# Reading a Nanobody Interface on NDUFAF3, Round by Round

The target is NADH dehydrogenase [ubiquinone] 1 alpha subcomplex assembly factor 3, from Agaricomycetidae, a protein that helps assemble mitochondrial complex I. The site chosen on it poses two chemical problems at once. Much of it is a greasy β-strand surface, which calls for hydrophobic side chains and for backbone pairing. Beside that lies a positively charged loop, which calls for acids or for polar groups that can hydrogen-bond. The binder is a nanobody, so three loops (CDRs) and some framework must meet both demands.

All structures here were computed, and every verdict on binding is a prediction that rests on scoring a modelled interface, not on a measurement.

Target sequence: MLAGDVPPPVQVSSITPAGIQLADGLILPSACIFLDGKVFLWNVPSNLWDGWGREHLSVFETAVPKPEILVFGTGKRMELPPPSIRGYLKEMGIQLDIMDTRNACSTYNLLAEEGRRVAAALLPYTPRQWRS

Starting nanobody sequence: QVQLQESGGGLVQAGGSLRLSCAASGSIEILNRIDWDRQAPGKQRELVATIYGDGSTEYADSVKGRFTISRDNAKNTVYLQMNSLKPEDTAVYYCNAREPFSRYLEYLYWGQGTQVTVSS

The predicted pose of the binder on its target:
């Protein structure tokens, strides 16, 4: 496990009304996870924290390599997660940094450029699915 | 590093046709939802057509009746047949694939786009 085994990080360029835009132009219209250089669309309940459980975060339990830091963007405003979610991540040995999504995108880009093993969990400003 | 590759773009006269292809590289299979979207200069990226895992399709109103999305699972390729092209269809066209990863996550693959230019 060396620096050459780490995939290039996904980078965020902006947050638009349609969603989170990546540097290569792709728009992610819903909640997403950046983990190990991969991008996932993330199926979470629409009301922040309401109905959320450990199962929504279980991908971090099985991740290899496990991230050191999870940057969590909670939308337009920082919204502190319940103790159960904070405790779950702490048990896994993952540092949890919680902030609004704009700050989360900037923080993720910086940490990833520095070579840290960082993951992101990002909520858009408006909870919307992009469906034709 | 390229997960999906779009092809088939080019210059075409209004009223003409093009067929775009979206092929997955390596061992990646694209068996579920595939979206085609497009972005014209100075405009927001917009969804054009979707094919779902069950074969059902949906289209943006601006392309209904003119564009057809289809899939050839044997070739692991999705197509966008574009007929009756108009200058306003000029854009970079992108394909995106969503594949189940777990009950709560879909893995996302995407390509770098192919340019379509429709002259009057």

Residues are numbered sequentially along each chain. In the starting model, the binder's CDR3 ran along the target's strand, with backbone pairing to Val39, Leu41 and Asn43. Binder Leu105 and Leu108 covered the hydrophobic surface, helped by framework Trp110. Binder Glu58, in CDR2, formed a salt bridge with the target's Arg131. Each round below changed the parent sequence, meaning the best design so far.

## CDR2 and the Hydrophobic Heart of CDR3

Round 1 tested Y52K + L108N. The double mutant was a far poorer predicted binder than the parent sequence, which was kept. Binder Tyr52 had packed on and hydrogen-bonded to the target's Arg131, while Lys52 made no steady contact. Asn108 kept its backbone pairing with target Val39 and its packing on Leu41, but lost Leu108's packing on Leu26 and Val39. A polar side chain probably suits that greasy patch badly, though the two mutations cannot be separated.

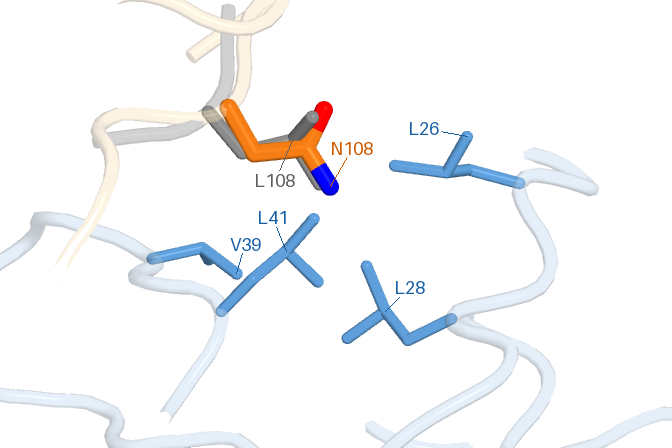
L108N, with the old side chain in gray, the new one in orange and target residues Leu26, Leu28, Val39 and Leu41 in blue. Dashes in these pictures mark polar contacts in a single prediction; the discussion ignores those that don't recur across predictions.

Round 2 tested Y52L + L105F. Predicted binding was about unchanged, and neither mutation was carried forward. Leu52 lost the contacts with target Arg131. Phe105 still packed on Ile33, Trp42 and Val59 of the target, gave up Phe40, and reached His56 and Leu57. One hydrophobic side chain had replaced another in a hydrophobic pocket, which may be why the change was tolerated.

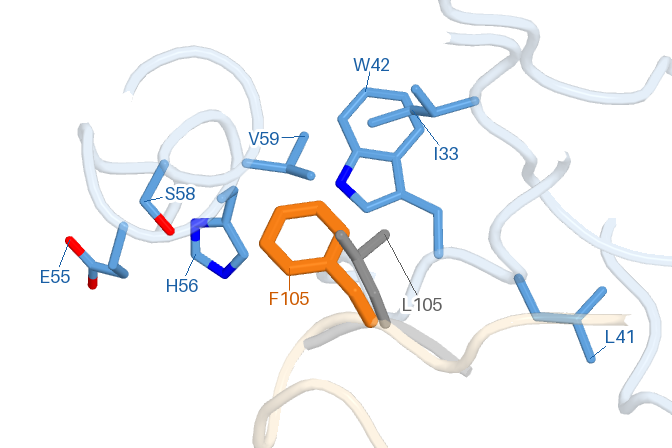
L105F, shown with target residues including Ile33, Trp42, His56 and Val59.

## Along the Length of CDR3

Round 3 tested R98W, a single mutation near the start of CDR3. It underperformed the parent sequence in silico and was dropped. Trp98 packed on the target's Leu41, just as Arg98 had. The differences lay elsewhere: binder Glu58 lost its salt bridge with Arg131 and packed on Trp130 instead, Ser56 gained a hydrogen bond to Arg131, and Leu108 no longer packed on Leu41. The lost salt bridge is a plausible reason for the drop.

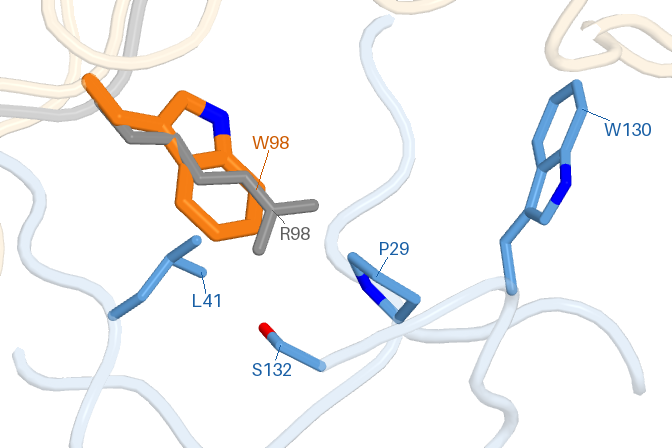
R98W, shown with target residues Pro29, Leu41, Trp130 and Ser132.

Round 4 tested N96V + Y107V. Predicted binding was greatly reduced, so the parent sequence stood. Asn96 had only grazed the target's Leu26, whereas Tyr107 had packed on Lys38 and Phe40. With both valines in place, the model no longer settled on a reliable placement, so there are no new contacts to interpret. Losing the large aromatic ring at 107 may have contributed, but the pair was never split.

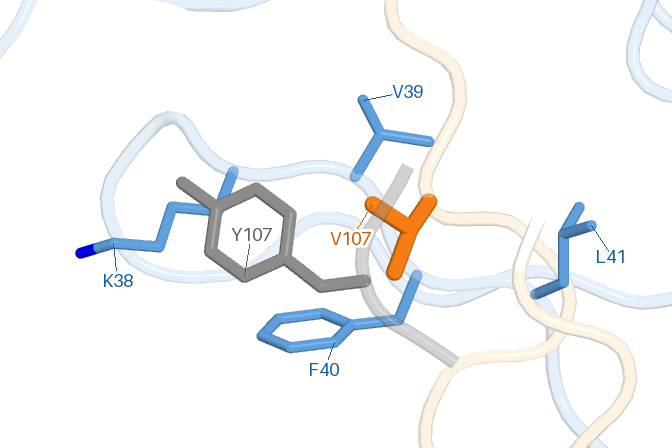
Y107V, laid onto the earlier design's pose, with target residues Lys38, Val39, Phe40 and Leu41.

Round 5 tested L105R, alone. The mutant was a far poorer predicted binder, and Leu105 was retained. That leucine had sat against Ile33, Phe40, Trp42 and Val59 of the target, all of them hydrophobic. With arginine there, the binder could not be placed with confidence. The likely reason is simple: a charged side chain is poorly suited to a pocket lined with grease.

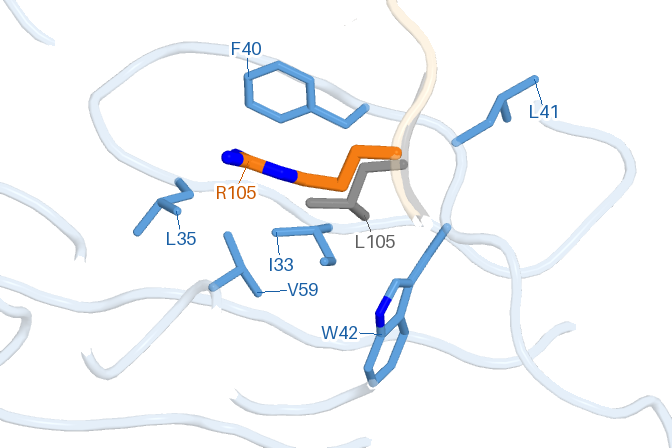
L105R, shown with target residues including Ile33, Phe40, Trp42 and Val59.

Round 6 tested N32D + F101G. It underperformed in silico, and the parent sequence remained as it was. Position 32, in CDR1, made no steady contact before or after. Phe101 had packed on the target's Phe40; Gly101, with no side chain to offer, did not, and binder Tyr107 also stopped packing on Lys38. The missing hydrophobic contact fits the result, although N32D cannot be ruled out as a contributor.

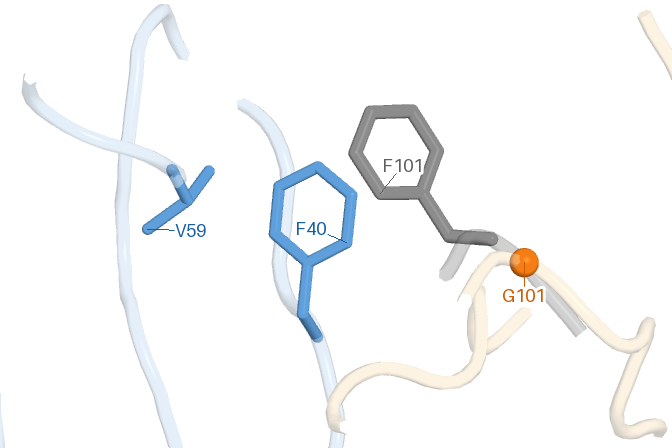
F101G, shown with target residues Phe40 and Val59.

## Facing the Target's Charged Loop

Round 7 tested Y52R. This single mutation outperformed the parent sequence in silico, so Arg52 was carried forward. The result looks odd at first, because Arg52 lay close to the target's Arg131, a like charge, and the modelled salt bridge from binder Glu58 to Arg131 was lost, as was Leu108's packing on Leu26. But Arg52 hydrogen-bonded to the backbone of Ser132, and binder Arg98 gained a hydrogen bond to the backbone of Arg131. These new bonds may have outweighed the losses.

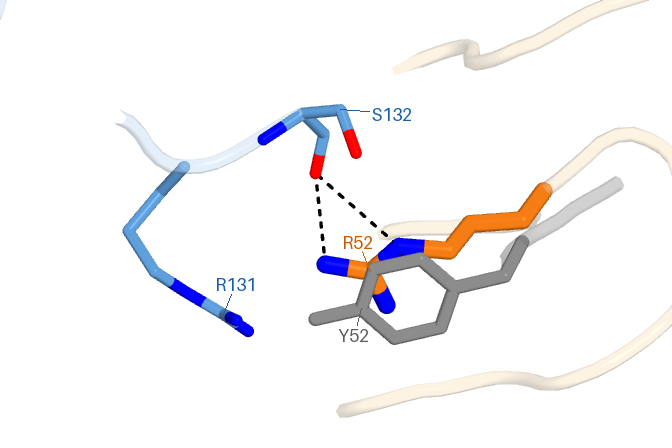
Y52R, shown with target residues Arg131 and Ser132.

Round 8 tested P100R on the Arg52 parent. Predicted binding stayed about the same, and Pro100 was kept. Neither proline nor arginine made steady contact with the target at this position. Elsewhere, binder Arg33 gained a hydrogen bond to the backbone of Arg131, while framework Arg45 lost one to the backbone of Gly25. That exchange of one polar contact for another is consistent with an even result.

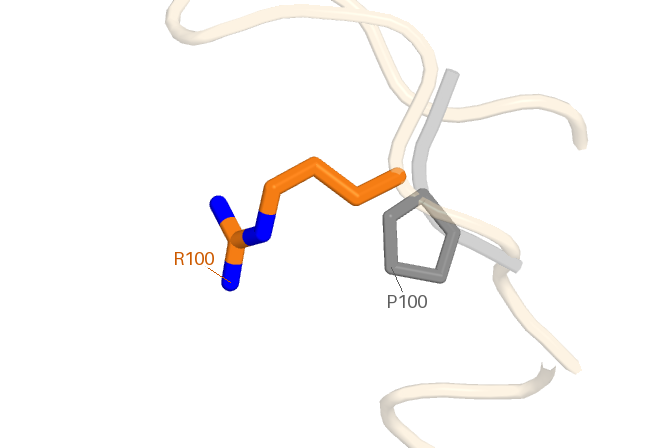
P100R, with no target residue close enough to be drawn.

## The CDR3 Side Chains over Phe40

Round 9 tested L31F + Y107H. The pair was a better predicted binder than the parent sequence, and both mutations were carried forward. Phe31, in CDR1, made no steady contact, as was true of Leu31. His107 packed on the target's Lys38 and Phe40, just as Tyr107 had. The listed contacts therefore do not explain the gain, nor show which mutation mattered.

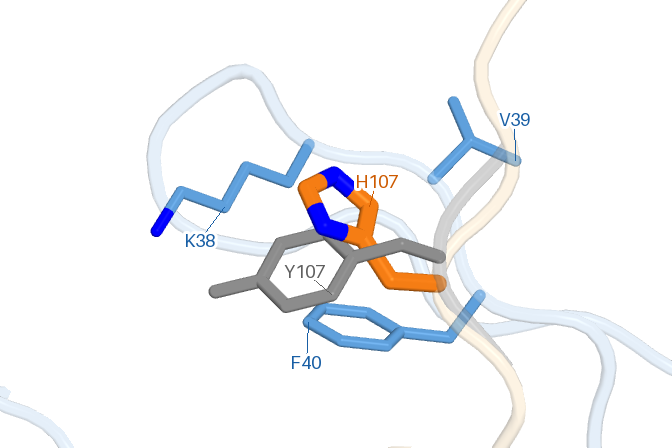
Y107H, shown with target residues Lys38, Val39 and Phe40.

Round 10 tested P100R + F101L. Predicted binding was improved, and both mutations joined the parent sequence. This time Arg100 hydrogen-bonded to the target's Ser132, and Leu101 maintained the packing on Phe40. The backbone of binder Arg103 also gained a hydrogen bond to Asn43. The added polar contacts may account for the improvement. P100R had made little difference alone, but in an earlier parent, so the credit cannot be assigned to either mutation.

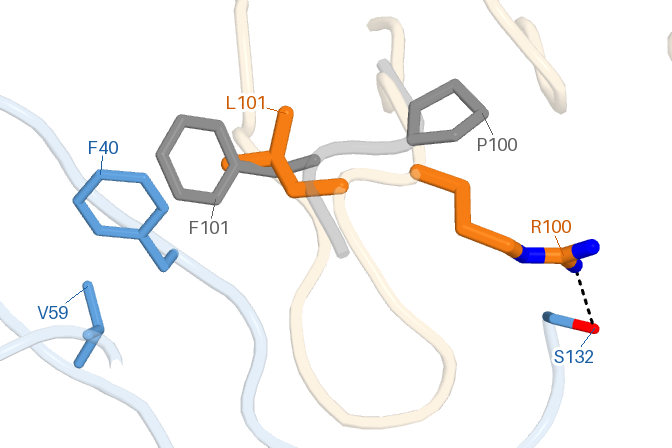
F101L + P100R, shown with target residues Phe40, Val59 and Ser132.

## Glu58, Arg33 and the Loop Around Arg131

Round 11 tested E58N + H107Y. The double mutant was a poorer predicted binder, and the parent sequence was kept. In that parent, binder Glu58 formed a salt bridge with the target's Arg131; Asn58, which carries no charge, made no steady contact. Tyr107 packed on Lys38 and Phe40 as His107 had. Loss of the salt bridge is the most visible explanation, but the reversal at 107 may also have counted.

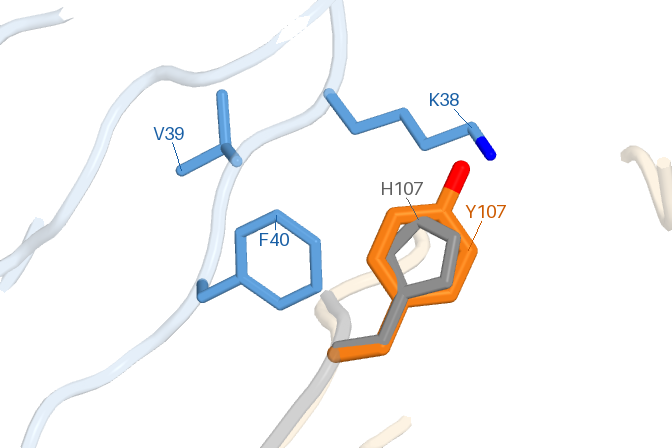
H107Y, shown with target residues Lys38, Val39 and Phe40.

Round 12 tested N32V + R33Q, both in CDR1. Predicted binding was reduced, and neither was adopted. Asn32 had made only a marginal contact with the target's Ser132, and Val32 made none. Arg33 had hydrogen-bonded to the backbone of Arg131, which the shorter Gln33 did not. Binder Arg100 also lost its bond with Ser132, while Gln1 newly packed on Lys38. Fewer polar contacts with the charged loop would fit the decline.

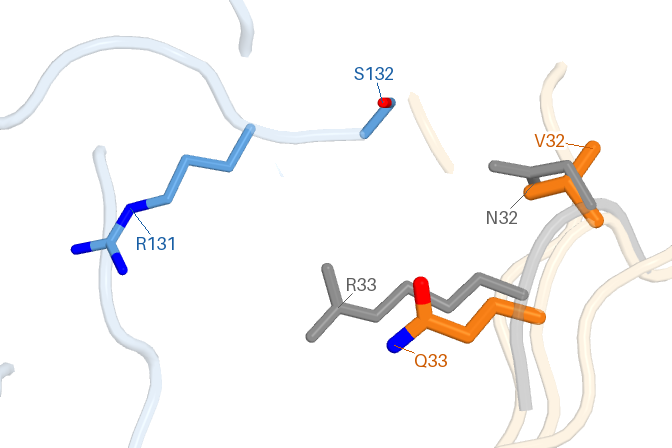
R33Q + N32V, shown with target residues Arg131 and Ser132.

## The Far Side of CDR3 and Its Neighbors

Round 13 tested Y104Q. It performed about as well as the parent sequence in silico, and Tyr104 was retained. Gln104 preserved the backbone pairing with the target's Asn43 and still packed on Glu55 and His56. With the same contacts made, a level result is unsurprising, and the aromatic ring does not appear essential here.

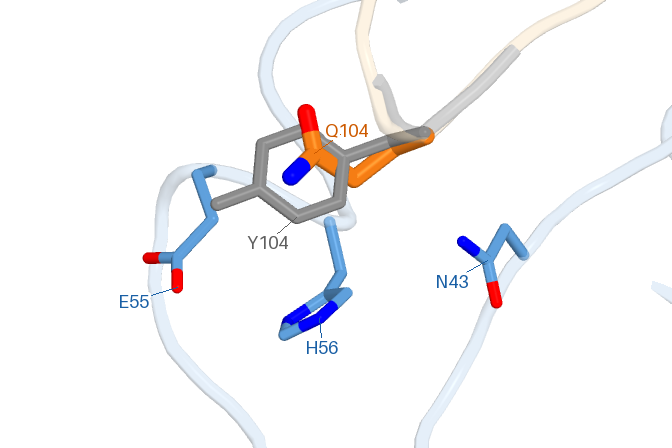
Y104Q, shown with target residues Asn43, Glu55 and His56.

Round 14 tested E58N + H107P. The pair underperformed the parent sequence, which again stood. As before, Asn58 lost the salt bridge with Arg131. Pro107 packed on the target's Phe40 but not on Lys38, and binder Leu101 lost its packing on Phe40. Less contact at both sites fits the poorer prediction, without showing which mutation cost more.

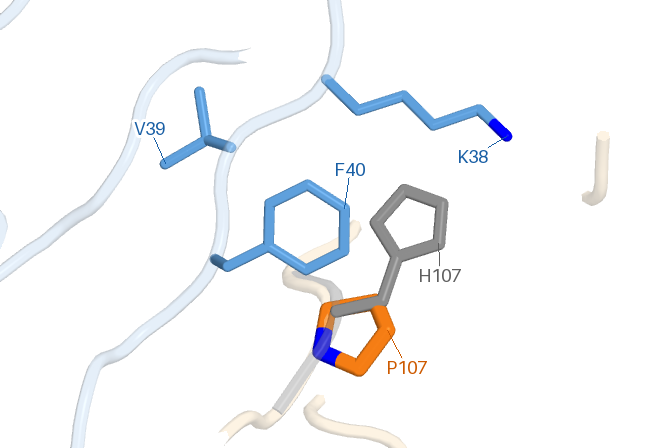
H107P, shown with target residues Lys38, Val39 and Phe40.

Round 15 tested L101I + R103A. Predicted binding was essentially unchanged, and the parent sequence was not replaced. Ile101, similar in size and greasiness to leucine, still packed on the target's Phe40. Ala103 kept the hydrogen bond to Asn43, which comes from the binder's backbone and so did not need arginine's side chain.

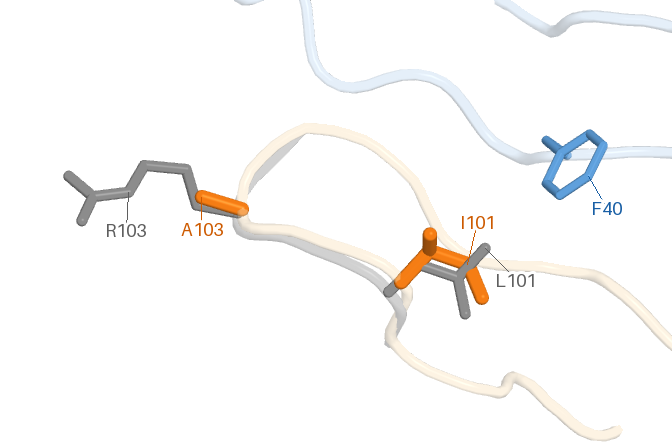
R103A + L101I, shown with target residue Phe40.

## The Final Complex

The overall best was the parent sequence left by round 10. It combined L31F, Y52R, P100R, F101L and Y107H, and was a far better predicted binder than the starting nanobody.

Final nanobody sequence: QVQLQESGGGLVQAGGSLRLSCAASGSIEIFNRIDWDRQAPGKQRELVATIRGDGSTEYADSVKGRFTISRDNAKNTVYLQMNSLKPEDTAVYYCNARERLSRYLEHLYWGQGTQVTVSS

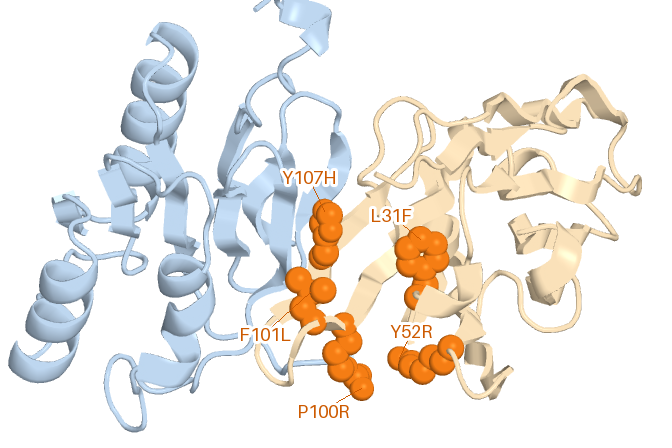
The whole final complex, with the target in pale blue, the binder in pale orange and the side chains that differ from the start as orange spheres.

## What This Target Wants from a Binder

The predictions favor a hydrophobic CDR3 core laid along the target's strand. Position 105 should stay large and greasy: phenylalanine was tolerated alongside Y52L, while arginine alone was highly unfavorable. Position 108 probably wants the same, though its asparagine was tried only with Y52K. At 101, leucine and isoleucine both covered Phe40, and glycine, tested with N32D, did not. At 107, a ring packing on Lys38 and Phe40 looks preferable to valine or proline. Histidine may suit it better than tyrosine, but every test there included a second mutation.

Around Arg131 and Ser132, the predictions favor side chains that hydrogen-bond to the loop, and an acid. Arginine at 52 helped on its own, whereas lysine, tested with L108N, found no steady contact; positive charge alone is therefore not the lesson. Arg98 was preferred to tryptophan. Glu58 and Arg33 look worth keeping, with the caution that their replacements always came in pairs. Arg100 is a reasonable addition, though its benefit appeared only alongside F101L.

Positions 103 and 104 seem more forgiving, since their backbone bonds to Asn43 survived a change of side chain. The main things to avoid are charge in the greasy pocket, lost packing over Phe40, and giving up the acid that faces Arg131.